The target was a bacterial ester cyclase with this sequence: MTTSSTRRRPGTVAHAFADLMNDHDPDAVDGFIAADYINHNAFVEDGREANRAFWTQWFAAFPDTEVSLDDVLVDGDRVAGRFTYRATFQGPFMGLPPTGRPVVMHSIDIWRVVDGMAVEHWDQLDGQAFFAQLTGDADNQ

Its site combined loops carrying hydrophobic, polar and acidic side chains with a neighbouring helical surface. The starting binder was a 66-residue minibinder: SPLKILLGFYQGLLKKKDDVLAAAQAAQNKDNYRIQDLKDQRGVVRGYIAHTKVKVAEEDARDARQ

The predicted pose of the binder on its target:
Amino acid sequence: MTTSSTRRRPGTVAHAFADLMNDHDPDAVDGFIAADYINHNAFVEDGREANRAFWTQWFAAFPDTEVSLDDVLVDGDRVAGRFTYRATFQGPFMGLPPTGRPVVMHSIDIWRVVDGMAVEHWDQLDGQAFFAQLTGDADNQ
Amino acid sequence: SPLKILLGFYQGLLKKKDDVLAAAQAAQNKDNYRIQDLKDQRGVVRGYIAHTKVKVAEEDARDARQ
């Protein structure tokens, strides 16, 4: 069995996620997120429908989102992706009025995959730094 | 202010996490992994609240000096 580099294997859930984010198409969750998806994230509820709703709100606030998949690792049923998000804060988000300013965020995400569908997800990101950019307090982080 | 709006959002989220956790703890067939995960999520939200309260206090102090 050859060790695979998922940077060169289109069609992983990490690639599907980047595609969703760059196409600004929340309905793409239908192709790679399981209906009963478990999301270990304090801000986004479990399930495909909660995930669709969250990205719908995201694109309303950040309609020019660009995401790069900077690194991808696959081992068995686990896929890890390292991402950079770049966007402009152009619509209300979490009650905050838009500032028109650029935002940047980095994340590491791990998915558990069954039959090509993401069934479980964990992530890590600097949420304090992200929200500081939304409130105008980025230099005070 | 944006900081106060965000604090309100986090406080609403904390209430939601408390309600979901209470329901999970009351369930007949308890799932201890889910309960611990919800407690961890609540801890994350509490951290955001604590940090944001400091920023709000700094803002209020600045505004009071003007």

Two binder helices faced the site. All structures and effects on binding were computed, not measured. Each design was made from and compared with the best one so far, called the reference.

The first design combined F9A, K17M and K55T. On the binder's first helix, F9 had rested against target F43 and M94, and K17 had hydrogen-bonded to the backbone of target A42. K55, on the second helix, had grazed target D137. With these swaps, binding was predicted to be compromised. A9 kept only M94, M17 lost the hydrogen bond, and binder K16 lost its salt bridge to target E45. Any of these losses could have contributed.

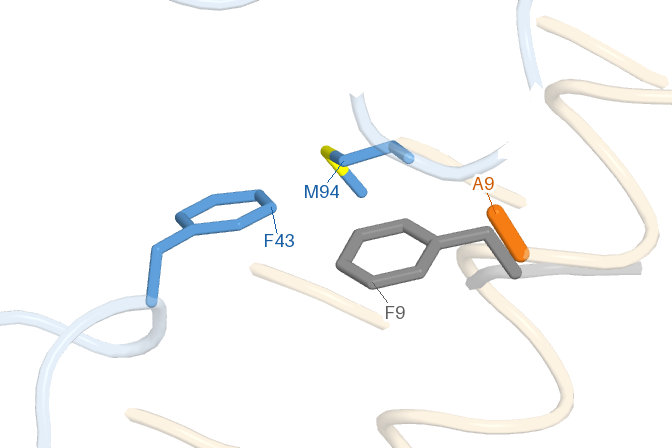
F9A beside target F43 and M94, with the old side chain gray, the new one orange and target residues blue. The close-ups each come from a single predicted structure, whose polar contacts are dashed; some don't hold up in repeat predictions, and the text doesn't count them.

I5W replaced a first-helix isoleucine that lay against target G95 and L96. In the model, it appeared highly detrimental to binding. Tryptophan only brushed those residues, suggesting that its large ring could not settle against the loop.

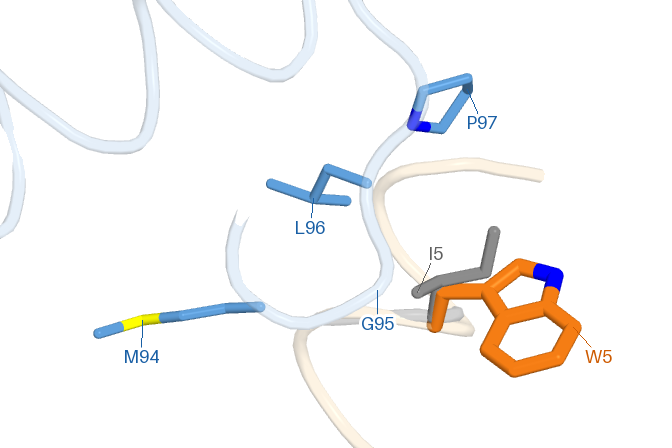
I5W beside target M94, G95, L96 and P97.

L6F changed a first-helix leucine seated among target L96, F131 and T135. The variant's predicted grip was looser than before. Phenylalanine kept those partners and added target M94 and L134, so the contacts alone did not explain the decline.

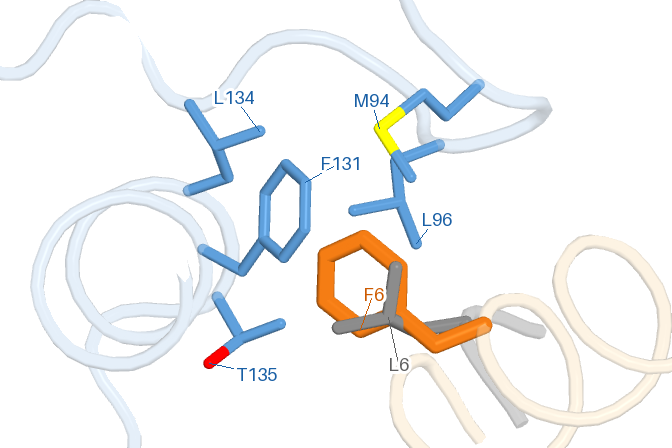
L6F among target M94, L96, F131, L134 and T135.

V20Q altered a first-helix valine that had no lasting contact with the target. Carrying it, the binder was expected to attach more firmly. Q20 hydrogen-bonded to target E45, binder K17 gained a salt bridge to the same glutamate, and binder Y33 settled against target H40. The longer, polar side chain probably helped by reaching a carboxylate that valine could not bond with. This design became the reference.

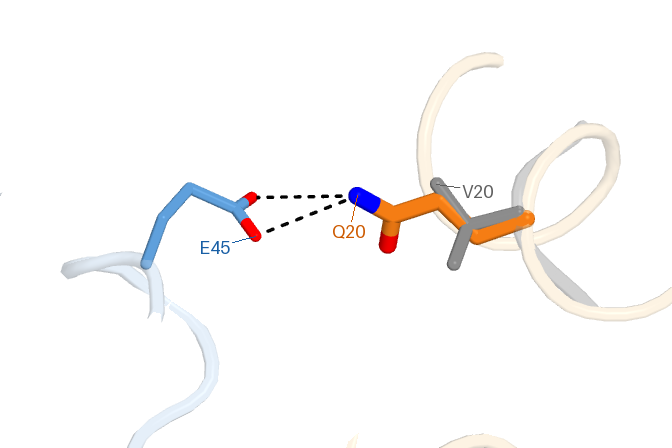
V20Q beside target E45.

P2A replaced the proline at the start of the first helix, which touched target T135. The prediction was that binding would be essentially untouched. Alanine met T135 too, so the ring seemed unnecessary for that contact. The reference kept P2.

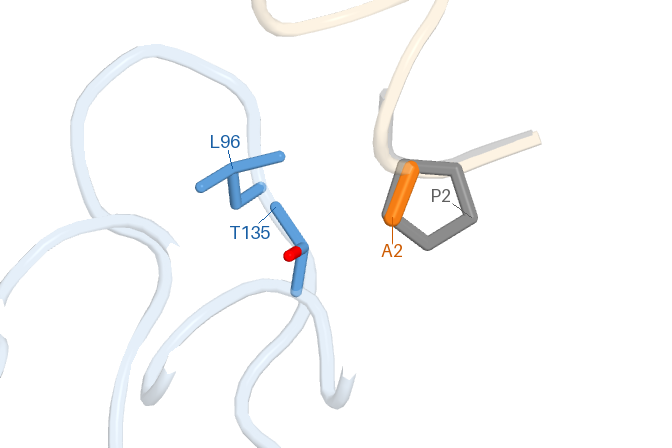
P2A beside target L96 and T135.

R62Q removed a charge late in the second helix, where arginine had no regular target partner. It appeared inconsequential for modelled binding and was not kept. Glutamine found no partner either, consistent with a position outside the interface.

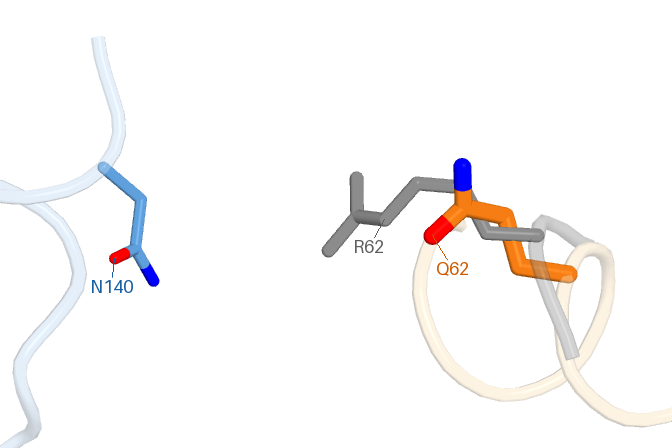
R62Q with target N140.

Q41I changed a second-helix glutamine lying against target N41 and A42. The variant's computed hold was weaker than the reference's. Isoleucine touched only A42, while binder K17 lost its backbone hydrogen bond and binder Y48 lost target F131. A shorter side chain, branched near the backbone, may have fitted this loop poorly.

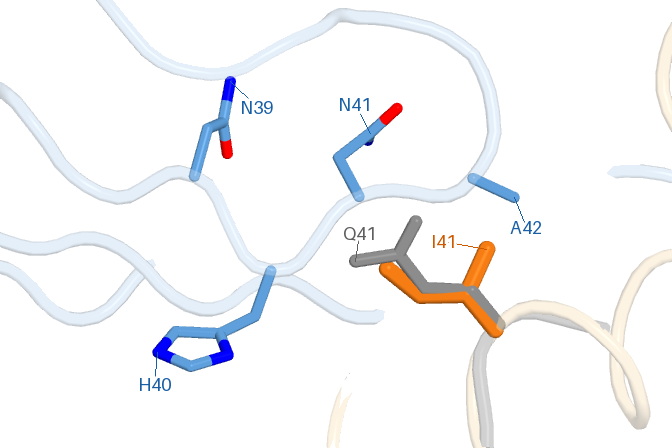
Q41I beside target N39, H40, N41 and A42.

Y33Q, R34N and D37Q came together on the second helix. In the reference, Y33 hydrogen-bonded to target H40 and E120, R34 formed a salt bridge with target D46, and D37 hydrogen-bonded to H40. With all three swaps, the binder was predicted to attach far less firmly. It could not be placed reliably on the target. Disruption of this polar network was a plausible cause, though no single swap could be blamed.

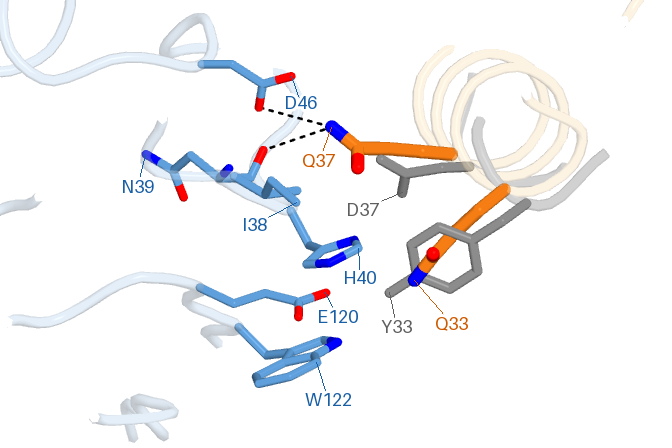
D37Q and Y33Q with target I38, N39, H40, D46, E120 and W122.

L6K put a charge in place of the leucine that touched target L96, F131 and T135. Binding was predicted to be severely compromised. Lysine kept T135 and formed a salt bridge with target D137, but left L96 and F131. The ion pair apparently could not repay the lost hydrophobic packing. Together with L6F, this suggested that position 6 suited a medium-sized nonpolar side chain.

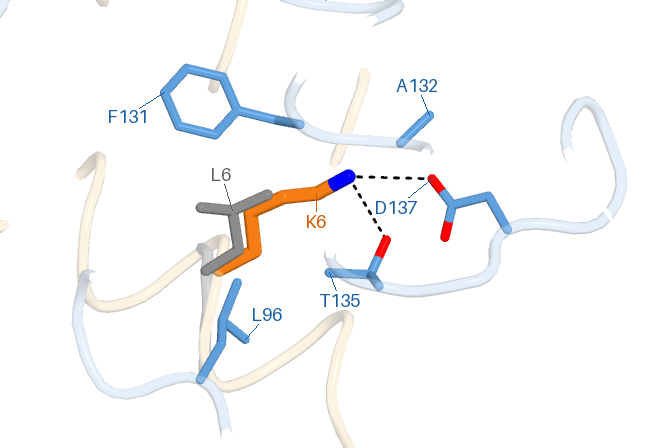
L6K among target L96, F131, A132, T135 and D137.

D19N neutralised a first-helix aspartate that made no persistent target contact. The swap appeared neutral for computed binding and was left behind. Binder K16 gained some packing against target E45, but N19 itself stayed out of the interface, which probably explained the indifference.

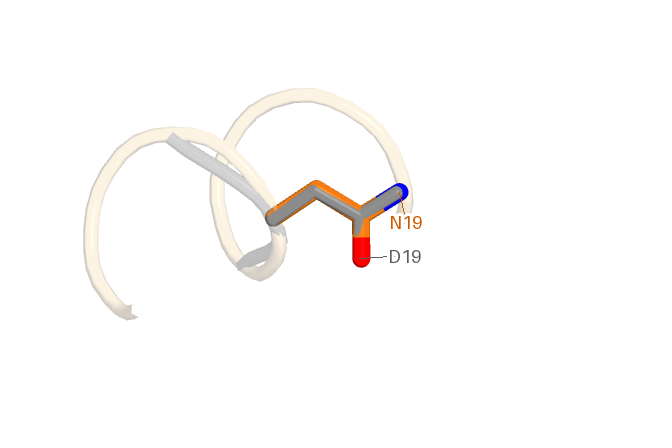
D19N, with no target residue near enough to draw.

L13Y enlarged a first-helix leucine that leaned on target F43. The variant's predicted grip was far looser. Tyrosine still touched F43 and hydrogen-bonded to its backbone, and binder V45 also reached F43. However, binder F9 lost F43 and binder Q41 lost target N41. The larger ring may have disturbed its neighbours at a cost greater than the new bond's worth.

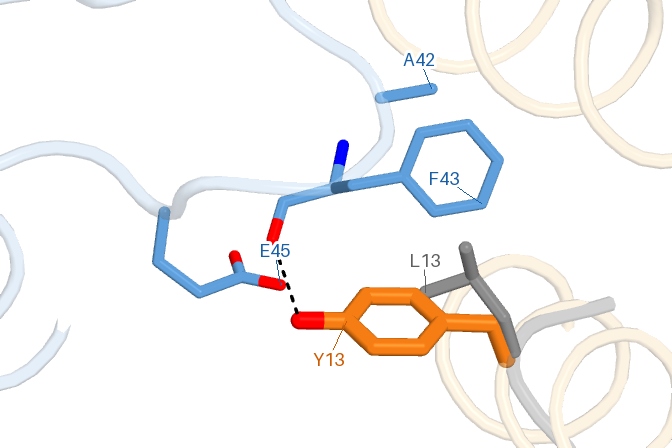
L13Y beside target A42, F43 and E45.

G47R added a long, charged side chain where a second-helix glycine skimmed target Q128. Carrying it, the binder was expected to attach about as firmly as before. Arginine found no stable partner, presumably facing solvent, and binder Y48 lost target F131 at no evident cost. The reference kept G47.

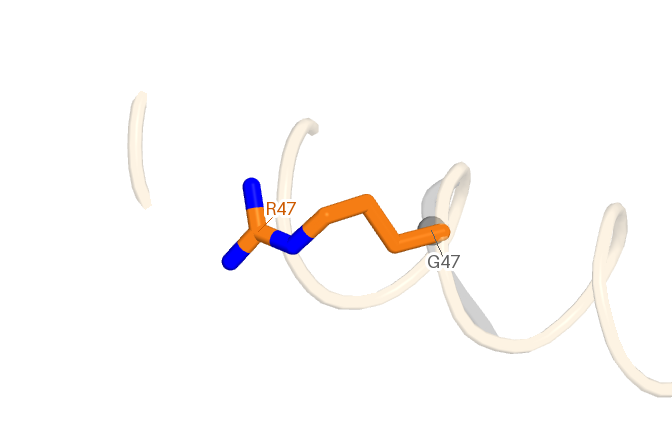
G47R, with no target residue within drawing distance.

V44F replaced a second-helix valine nestled against target A42. With this swap, modelled binding suffered. Phenylalanine lost A42 and only grazed target Q124, suggesting that the ring was too large for the space valine had filled.

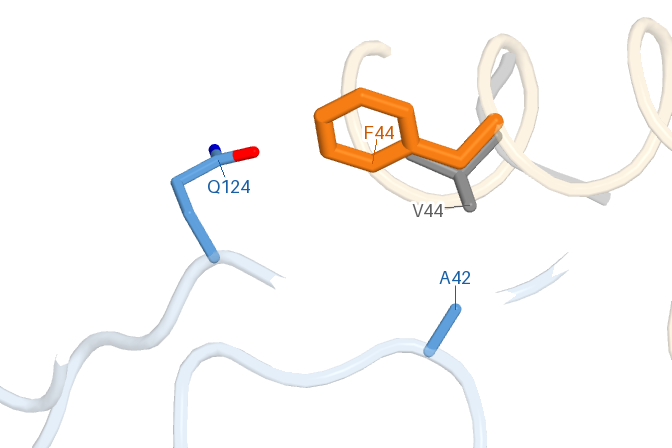
V44F beside target A42 and Q124.

Y10L changed a first-helix tyrosine that contacted target F43 and F131. It appeared beneficial to predicted binding. Leucine retained only F43, and binder L6 lost target L96, so the contacts did not account for the gain. A smaller side chain without a hydroxyl may have sat more easily in this hydrophobic patch. Y10L joined V20Q in the reference.

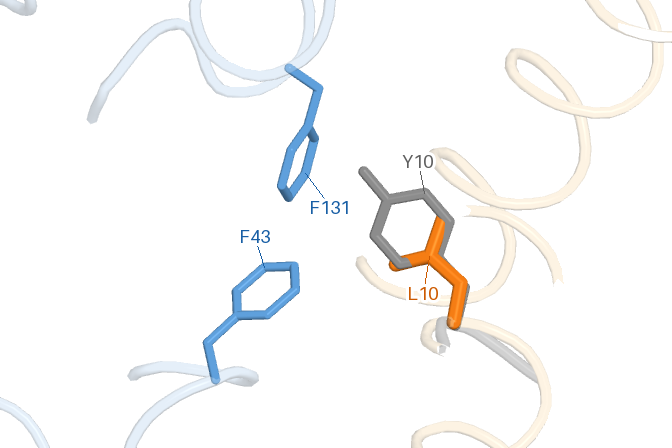
Y10L beside target F43 and F131.

K55R exchanged a second-helix lysine that, in the current reference, formed a salt bridge with target D137. The variant's computed grip was neither appreciably tighter nor looser. Arginine made the same bridge, so either positive side chain seemed adequate, and K55 stayed.

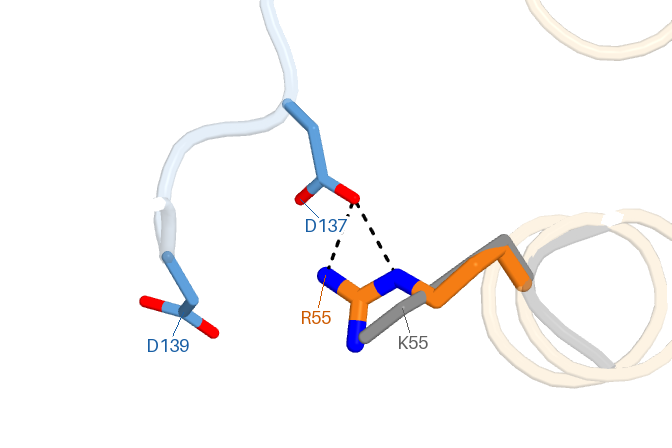
K55R beside target D137 and D139.

E58Q neutralised a second-helix glutamate with no sustained target contact. With it, the binder was predicted to attach with roughly equal firmness. Glutamine also stayed unengaged, suggesting that this charge mattered little. The swap was not carried forward.

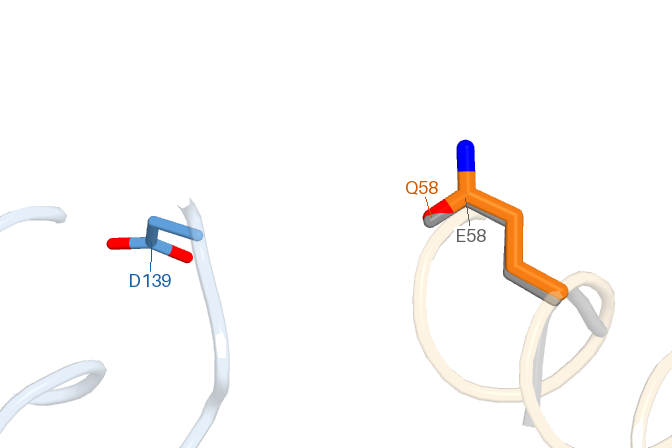
E58Q with target D139.

D18Q, D37R and Q41F were combined. D18, on the first helix, had no consistent partner, while D37 hydrogen-bonded to target H40 and Q41 lay against target N41 and A42. With these swaps, binding was predicted to improve. Q18 remained free. R37 lay along target I38 and H40 and took over the salt bridge to target D46 from binder R34. F41 covered H40, N41 and A42, and binder Y33 gained packing against target E120. Broader coverage of the loop probably helped, although no swap was tested alone. All three entered the reference.

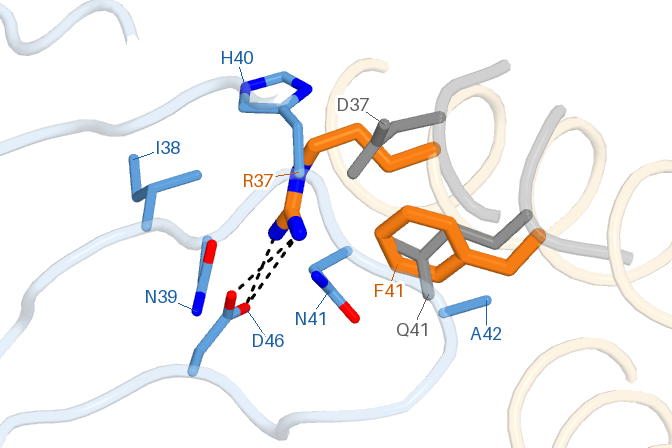
Q41F and D37R with target I38, N39, H40, N41, A42 and D46.

L13G, V44W and Y48Q spanned both helices. L13 had touched target F43, V44 had touched target A42, and Y48 had stretched across target F43, G127, Q128 and F131. The combination appeared highly detrimental to modelled binding. No trustworthy bound arrangement emerged, so new contacts could not be assigned. Stripping packing from F43 while crowding A42 was a possible cause, but the swaps' effects could not be separated.

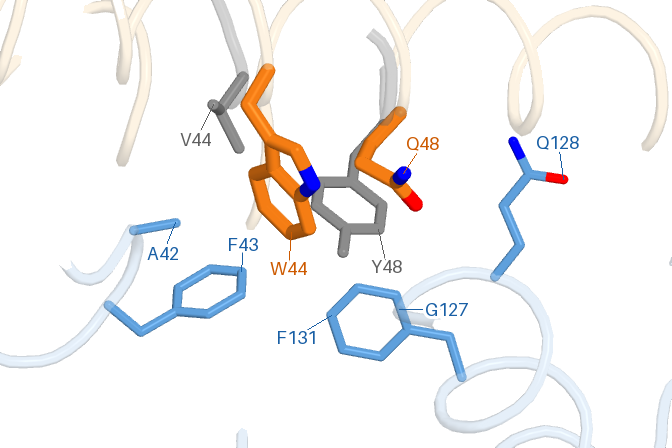
Y48Q and V44W with target A42, F43, G127, Q128 and F131.

The best design overall carried Y10L, D18Q, V20Q, D37R and Q41F, and was predicted to bind far better than the start, with a confidently modelled interface. Its sequence was: SPLKILLGFLQGLLKKKQDQLAAAQAAQNKDNYRIQRLKDFRGVVRGYIAHTKVKVAEEDARDARQ

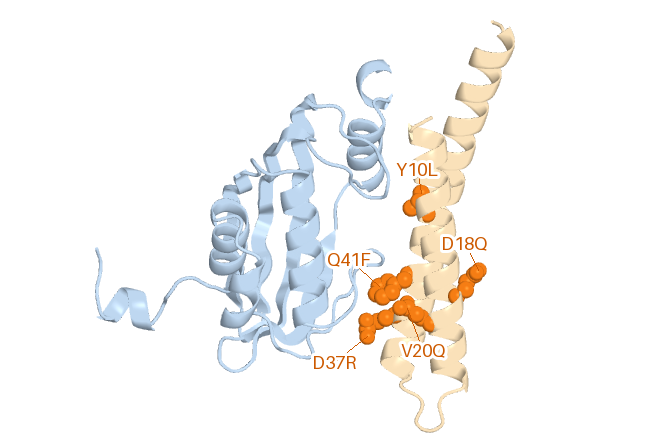
The final complex, with the target pale blue, the binder pale orange and side chains that differ from the start as orange spheres.

Against this target, the predictions favored a closely fitted hydrophobic centre. Binder F9, L10, L13 and Y48 surrounded target F43, with leucine preferred to tyrosine at both 10 and 13. Modest aliphatic side chains suited the adjoining positions: binder I5 against target G95 and L96, binder L6 against target F131 and T135, and binder V44 against target A42.

Around that centre, they favored positive or hydrogen-bonding partners for the target's acids: binder K16, K17 and Q20 for E45, binder R37 for D46, binder Y33 for E120, and lysine or arginine at binder position 55 for D137. An aromatic residue at binder position 41 was favored as part of the combination that included R37. Binder positions 2, 19, 47, 58 and 62 tolerated the swaps tried. The predictions disfavored bulky rings at 5, 6, 13 and 44, lysine at 6, isoleucine at 41, and combined swaps that removed packing from target F43 or replaced the partners of target H40 and D46 with neutral amides.